Engineer: The target is a protein containing a lambda phage tail tube N-terminal domain, and the site spans strands, loops and part of a helix.

Target sequence: MVGTPRTGFGALLQKGDGASPENFVSILGIKSISGPDISRDTHDTTDMLQADQFRRFIGGLVDGGSVSFDANWLPLDPTQNQDEGGLMAEFDKESCESSGNWRIVTPSCPGEDEVSVDFAGVLSGSSFEIPMDDLMAFTGEIKVSGRVALDITTAA

Starting minibinder: SREAARELGESFAAAQERMERLDPEDKARLKQILREELAKVRGEPGVTMEQQMRALLDAMQRYFRENQ

Backbone model:
Amino acid sequence: MVGTPRTGFGALLQKGDGASPENFVSILGIKSISGPDISRDTHDTTDMLQADQFRRFIGGLVDGGSVSFDANWLPLDPTQNQDEGGLMAEFDKESCESSGNWRIVTPSCPGEDEVSVDFAGVLSGSSFEIPMDDLMAFTGEIKVSGRVALDITTAA
Amino acid sequence: SREAARELGESFAAAQERMERLDPEDKARLKQILREELAKVRGEPGVTMEQQMRALLDAMQRYFRENQ
């Protein structure tokens, strides 16, 4: 089956609850998601030196970068507000409690595979915005910690 | 506390709904006031999301009291 172009739906941002097995819920009100900006440090372990110091590019640690998102502010929605697990509660967590599990899920048509990007990260960096002709909004940033995994769920 | 945070969210939702019902001129003026208030609060280091929310809520409630 050949992949079909998207109909313009954006990706979903999901937050895990830390349970075992873990449950993920979609954050309501997300307008856009950018990232993760994955990069890898590379180090040339030789200066083009010689035969038995053959140039090697051993991948350093993969830096998953960060994920940025914009959302309409929905103060009564438990995925956003100060209820346990909501984004505003996540912003207020102490640093030692602040890492969580996240997913970015591409929406798919029936019969198409679903793709998700799974990662752990710390919610940080945020500001409110007051658009002239739209709801109040805020931005958030998730600093990726550890591996970014790509999962493909085959359509039924 | 969690209870205080829930109350903040509920108060904010009510204030935002009331703002959206204002005449366009009043709504625009209030939004400009909110943007100015937000800029002042964000000028301070270490400002939390809750502090920004409280500043915006206070500004909306003050506007409603003064312009009833």

How do they meet?

Analyst: The binder has 68 residues, so any higher number belongs to the target. Binder helix 1 lies along the loops around P75 and Q82, helix 2 follows S126 through D134, and helix 3 faces M88, F91 and F128. All structures and outcomes here are computed predictions, not laboratory measurements. Each step is compared with the parent sequence, the best design so far.

Engineer: What comes of R to Y at position 6 in helix 1, with M to W at position 49 in helix 3?

Analyst: Predicted binding is reduced. In the parent sequence, R6 forms a salt bridge with target D83, and M49 nestles among M88, F91, F128 and F138. Tryptophan may be too bulky there, but the variant cannot be placed reliably, and either swap could be responsible.

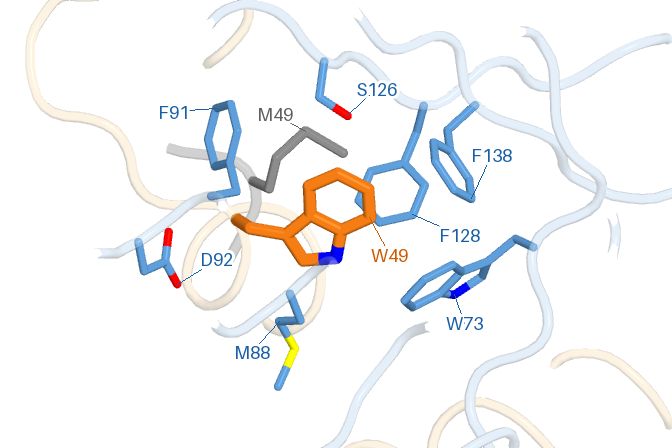
M to W at position 49, old side chain gray and new orange, with target residues including M88, F91 and F128 in blue. The close-ups each come from a single predicted structure, whose polar contacts are dashed; the discussion ignores those that don't recur across predictions.

Engineer: And Q to N at position 52, in helix 3?

Analyst: The modelled interface deteriorates. Asparagine still touches target F128 but loses glutamine's hydrogen bond to its backbone, probably because it is one carbon shorter.

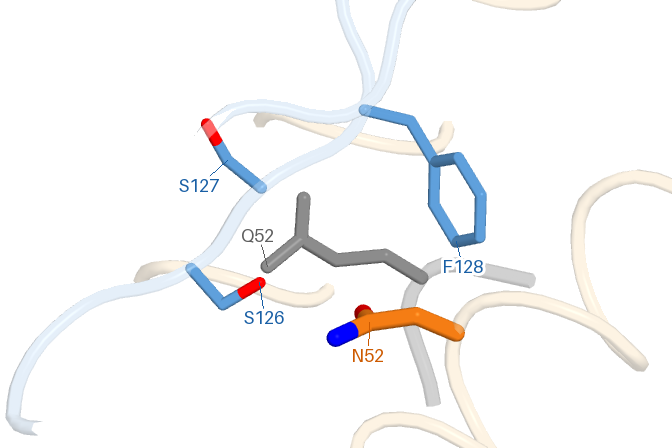
Q to N at position 52, beside target S126, S127 and F128.

Engineer: How about R to W at position 6, plus K to E at position 31 in helix 2?

Analyst: That is a large predicted loss, with no dependable binding geometry. K31 donates hydrogen bonds to the target backbone at P131, M132 and D134, which glutamate cannot do. The R6 salt bridge goes too, so the blame may be shared.

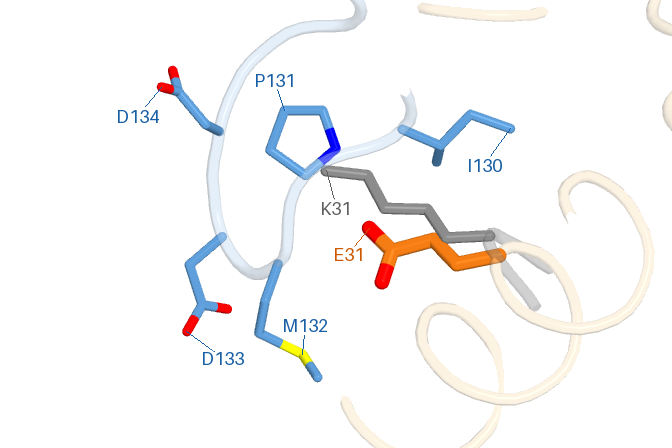
K to E at position 31, by the target loop from I130 to D134.

Engineer: What does R to K at position 42, in helix 2, do?

Analyst: Predicted binding is essentially unchanged, and the parent sequence stays. Lysine remains against target S127 without arginine's hydrogen bond to the S126 backbone, suggesting that bond is dispensable.

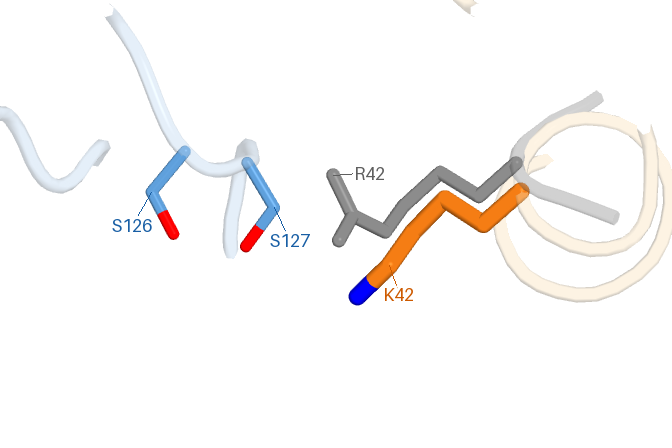
R to K at position 42, near target S126 and S127.

Engineer: And R to Q at position 42, with T to Y at position 48 in the loop before helix 3?

Analyst: This variant is predicted to bind more weakly. Q42 only grazes target S127 and F128, while Y48 finds no lasting partner where threonine brushed D92. Shorter reach or lost charge at 42 could matter, though neither swap is isolated.

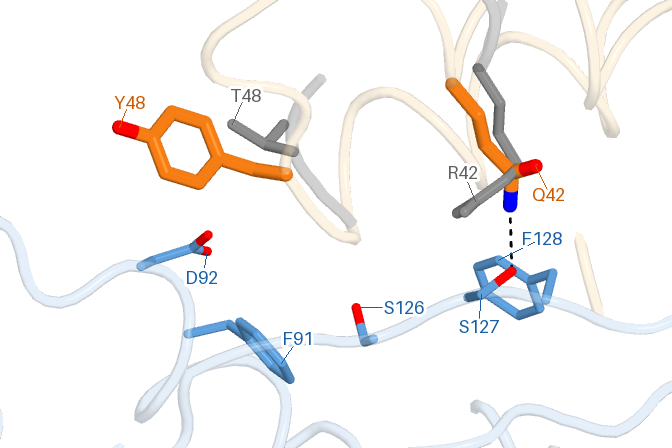
R to Q at position 42 and T to Y at position 48, with target D92, S127 and F128.

Engineer: In helix 1, what about A to N at position 5 and L to F at position 8?

Analyst: The modelled interface improves, and both swaps carry forward. N5 rests against target Q82 as alanine did, and F8 skims it where leucine had no steady contact. Binder M53 also reaches Q82 and E20 meets L135, while M19 leaves M136. Fuller packing around Q82 may explain the pair's benefit.

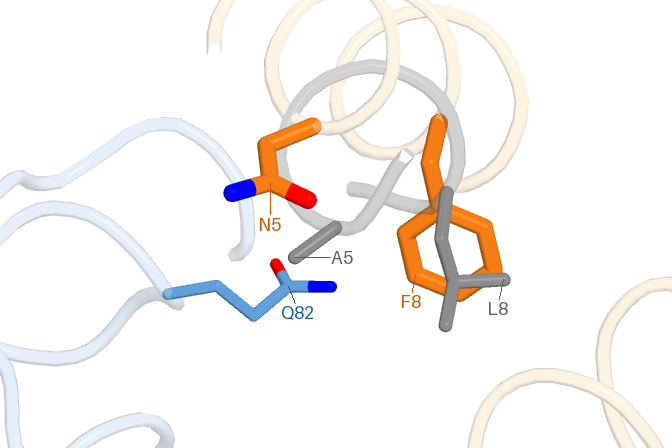
A to N at position 5 and L to F at position 8, around target Q82.

Engineer: What follows from E to M at position 10 in helix 1, with M to V at position 49?

Analyst: Predicted binding is sharply reduced, and the binder's placement becomes uncertain. E10 had lain against target L76, and M49 against M88, F91 and F128. Short, branched valine plausibly underfills that hydrophobic patch, although the other swap may contribute.

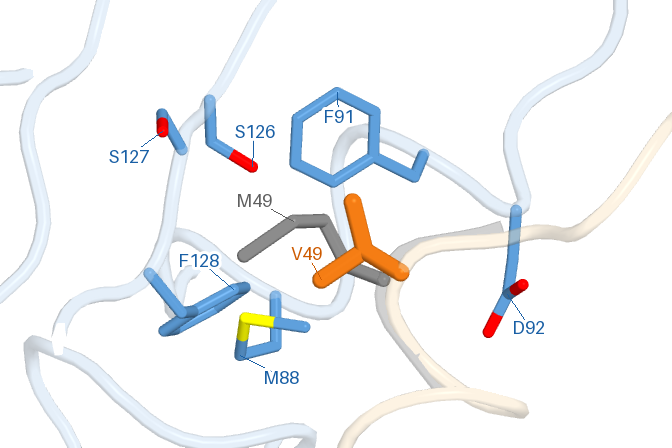
M to V at position 49, facing target M88, F91 and F128.

Engineer: And G to D at position 9, in helix 1?

Analyst: This step brings a predicted gain, so D9 joins the parent sequence. Glycine hardly reached target P75 and L76. Aspartate sits against N81 and Q82, hydrogen bonding to both the side chain and backbone of Q82. Those bonds apparently outweigh repulsion from nearby D83.

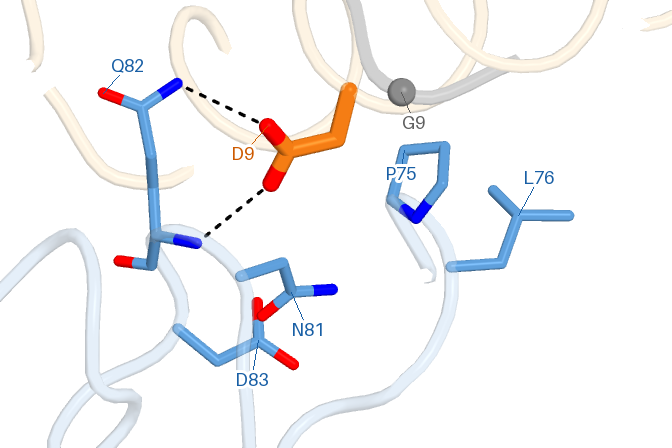
G to D at position 9, beside target N81, Q82 and D83.

Engineer: What about R to K at position 42 again, now with E to Q at position 50 in helix 3?

Analyst: The design is predicted to bind more tightly, and both swaps are kept. E50 held a negative charge near target D92, whereas neutral Q50 hydrogen bonds to D92 and Q82. K42 adds hydrogen bonds to S127 and the F128 backbone. Since lysine alone made little difference earlier, relief of repulsion is the likelier cause, though the parent sequence has changed since then.

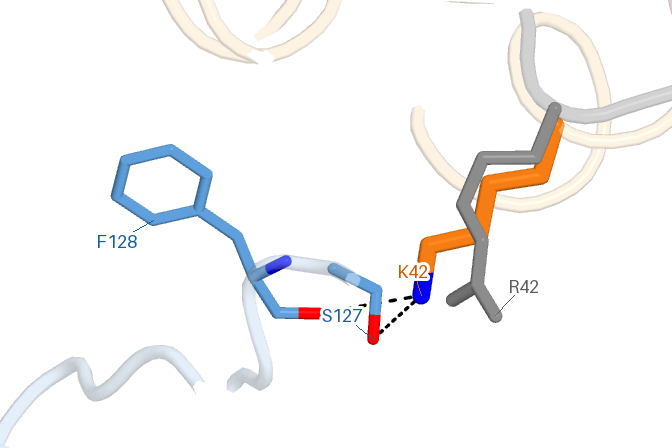
R to K at position 42, with target S127 and F128.

Engineer: How does D to Y at position 9 fare?

Analyst: It gives a predicted loss. Tyrosine touches target W73 and P75 as well as N81 and Q82, but forfeits the hydrogen bonds to Q82. Broader packing seems a poor substitute for them.

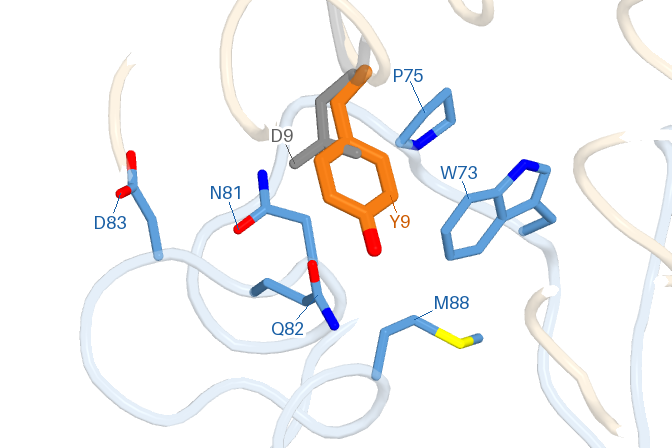
D to Y at position 9, among target W73, P75, N81 and Q82.

Engineer: And F to M at position 12 in helix 1, with K to L at position 42?

Analyst: The modelled interface deteriorates. M12 keeps phenylalanine's contacts with target W73 and P75 but misses M136. Leucine cannot make lysine's hydrogen bonds and scarcely reaches S127. Either change could be costly.

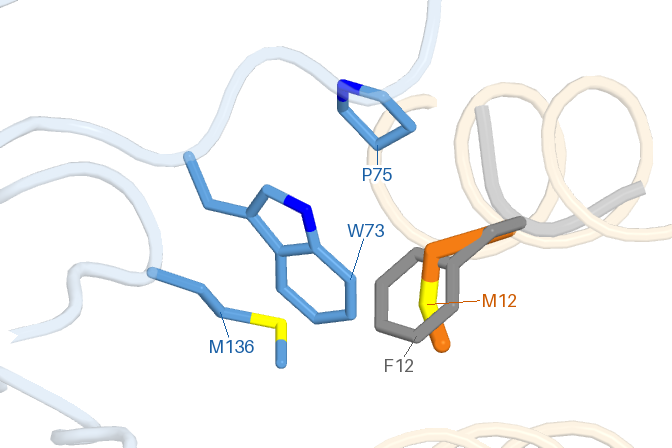
F to M at position 12, near target W73, P75 and M136.

Engineer: Suppose F to M at position 12 comes with A to I at neighboring position 13?

Analyst: Then the predicted loss is large, and no trustworthy arrangement emerges. A13 fits against target P75 and L76, where branched isoleucine may be crowded. Both steps share M12, so the steeper drop points tentatively to position 13.

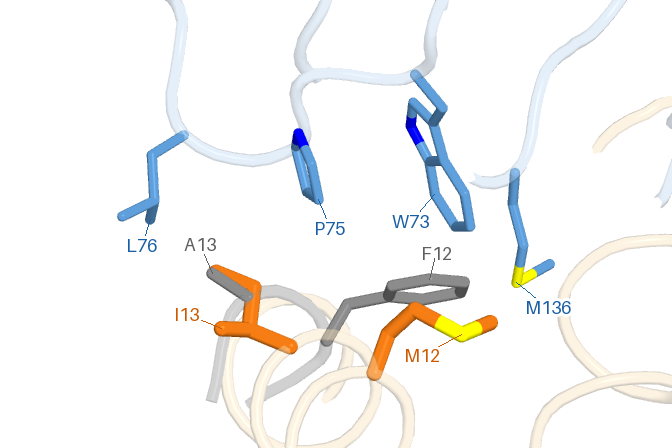
F to M at position 12 and A to I at position 13, with target W73, P75, L76 and M136.

Engineer: What about N to D at position 5, with K to R at position 42?

Analyst: Predicted binding is greatly reduced. The contacts explain little: D5 still touches target Q82 and R42 keeps lysine's hydrogen bonds, although binder Q52 loses its hold on S126 and S127. Another negative charge near the acidic loop carrying D83 is one possible cause.

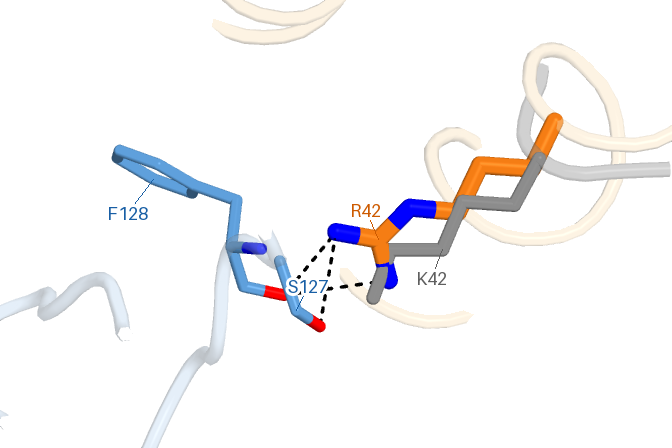
K to R at position 42, alongside target S127 and F128.

Engineer: And A to F at position 28, in helix 2?

Analyst: The modelled interface is about as good as before, and the swap is not kept. Phenylalanine leans on target M132, which alanine only brushed, but the added contact appears to contribute little.

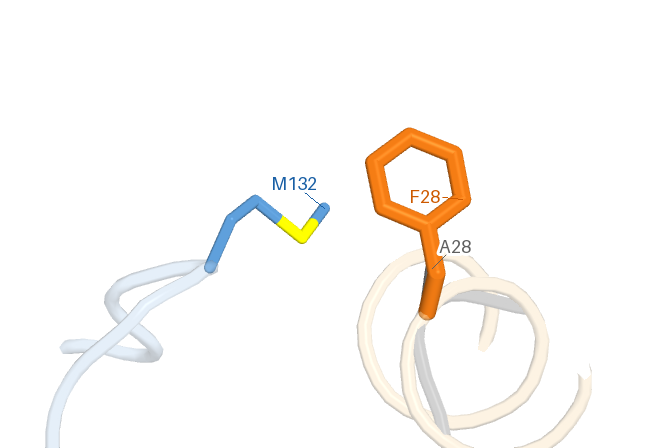
A to F at position 28, next to target M132.

Engineer: What happens with N to R at position 5, plus L to H at position 34 in helix 2?

Analyst: The modelled interface deteriorates badly, leaving the new contacts uncertain. N5 had touched target Q82, and L34 had covered I130. Polar histidine may suit isoleucine poorly, but its effect cannot be separated from arginine's.

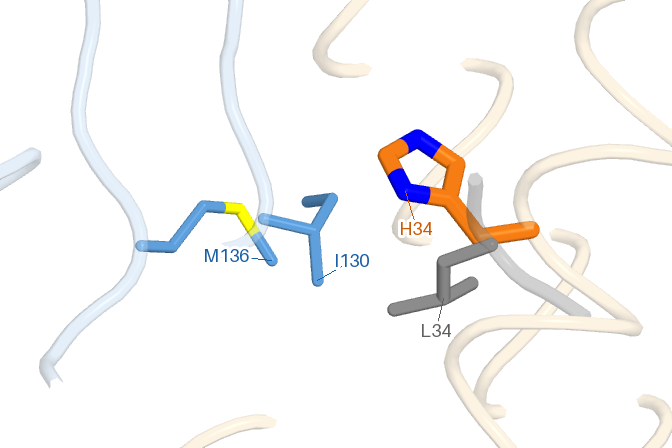
L to H at position 34, with the variant overlaid on the earlier design's pose near target I130 and M136.

Engineer: And D to V at position 9, with A to V at position 13?

Analyst: This pair is predicted to bind far more weakly, with no clear placement. Valine cannot reproduce D9's hydrogen bonds to target Q82, and at 13 it may crowd P75 and L76. It is also a relatively poor helix former.

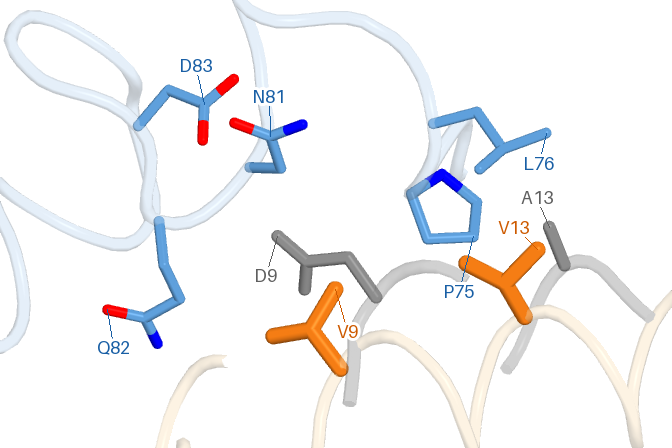
D to V at position 9 and A to V at position 13, by target P75, L76 and Q82.

Engineer: What does M to Q at position 49 do alone?

Analyst: It causes a large predicted loss. Glutamine still meets target M88 and F91 and even hydrogen bonds to the S126 backbone, but loses contacts including F128 and F138. As the side chains are similar in length, this patch appears to need a nonpolar one.

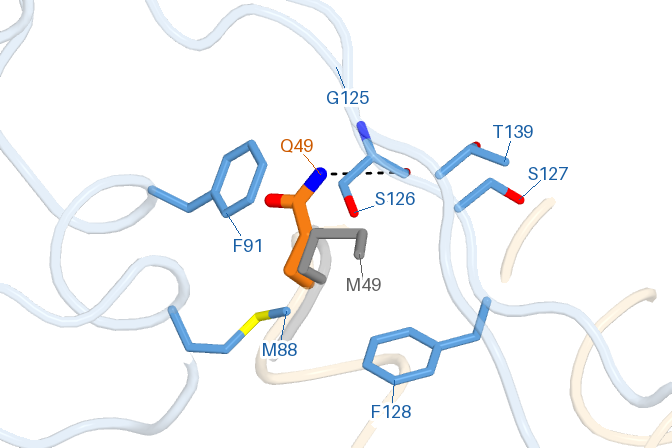
M to Q at position 49, among target M88, F91, S126 and F128.

Engineer: And F to L at position 12?

Analyst: Predicted binding is reduced. Like methionine, leucine retains target W73 and P75 but falls short of M136. Binder Q16, M19 and L34 pick up M136, yet apparently cannot replace one ring spanning all three.

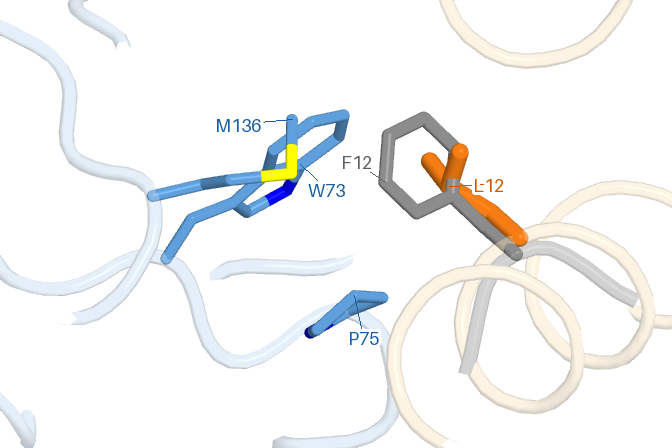
F to L at position 12, facing target W73, P75 and M136.

Engineer: How about F to Y at position 12, with A to E at position 13?

Analyst: The modelled interface deteriorates markedly. Both positions keep their target partners, but binder D9 loses its packing against N81 and Q82 and its bond to the Q82 backbone. The added hydroxyl, or glutamate's bulk and charge, may shift helix 1.

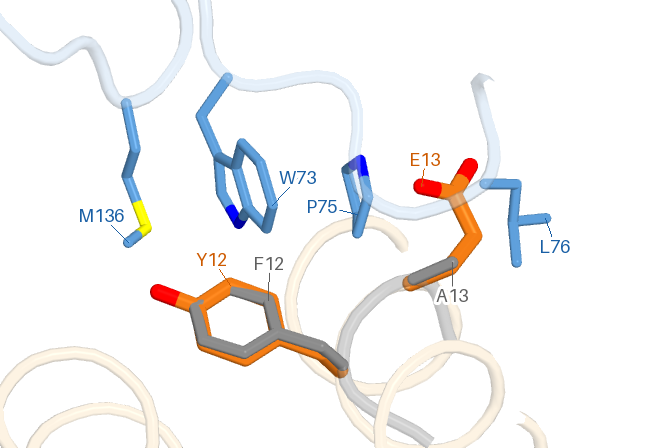
F to Y at position 12 and A to E at position 13, with target W73, P75, L76 and M136.

Engineer: Which design comes out best overall?

Analyst: The one carrying N5, F8, D9, K42 and Q50, which has a confidently modelled interface and is predicted to bind far more tightly than the start.

Final sequence: SREANREFDESFAAAQERMERLDPEDKARLKQILREELAKVKGEPGVTMQQQMRALLDAMQRYFRENQ

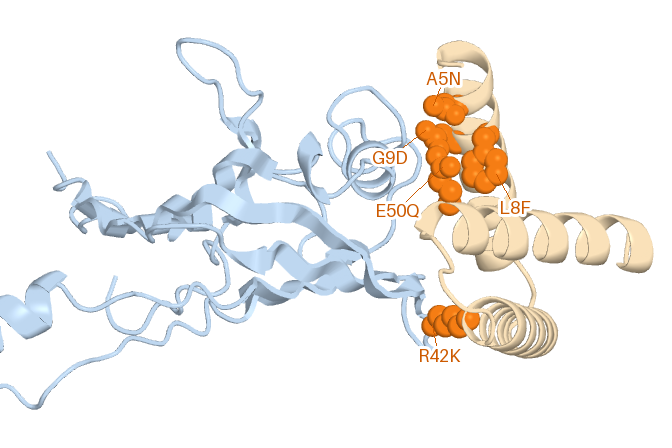
The whole final complex, target pale blue and binder pale orange, with side chains that differ from the start as orange spheres.

Engineer: So what does this target want from a binder?

Analyst: The predictions favor a fitted hydrophobic center: flexible, nonpolar methionine at 49 against target M88, F91, F128 and F138, and phenylalanine at 12 spanning W73, P75 and M136. Around it they favor hydrogen bonds, from aspartate at 9 to Q82 and from glutamine at 52 to the strand backbone. Single swaps support all four.

Paired swaps suggest, less firmly, neutral amides at 5 and 50, small alanine at 13, leucine at 34 over I130, and lysines at 31 and 42 as donors to the target backbone. The predictions argue against polarity at 49, a shorter side chain at 52, and losing the ring at 12 or the hydrogen bonds at 9. More tentatively, they disfavor bulk at 13 and acidic side chains at 5, 31 or 50.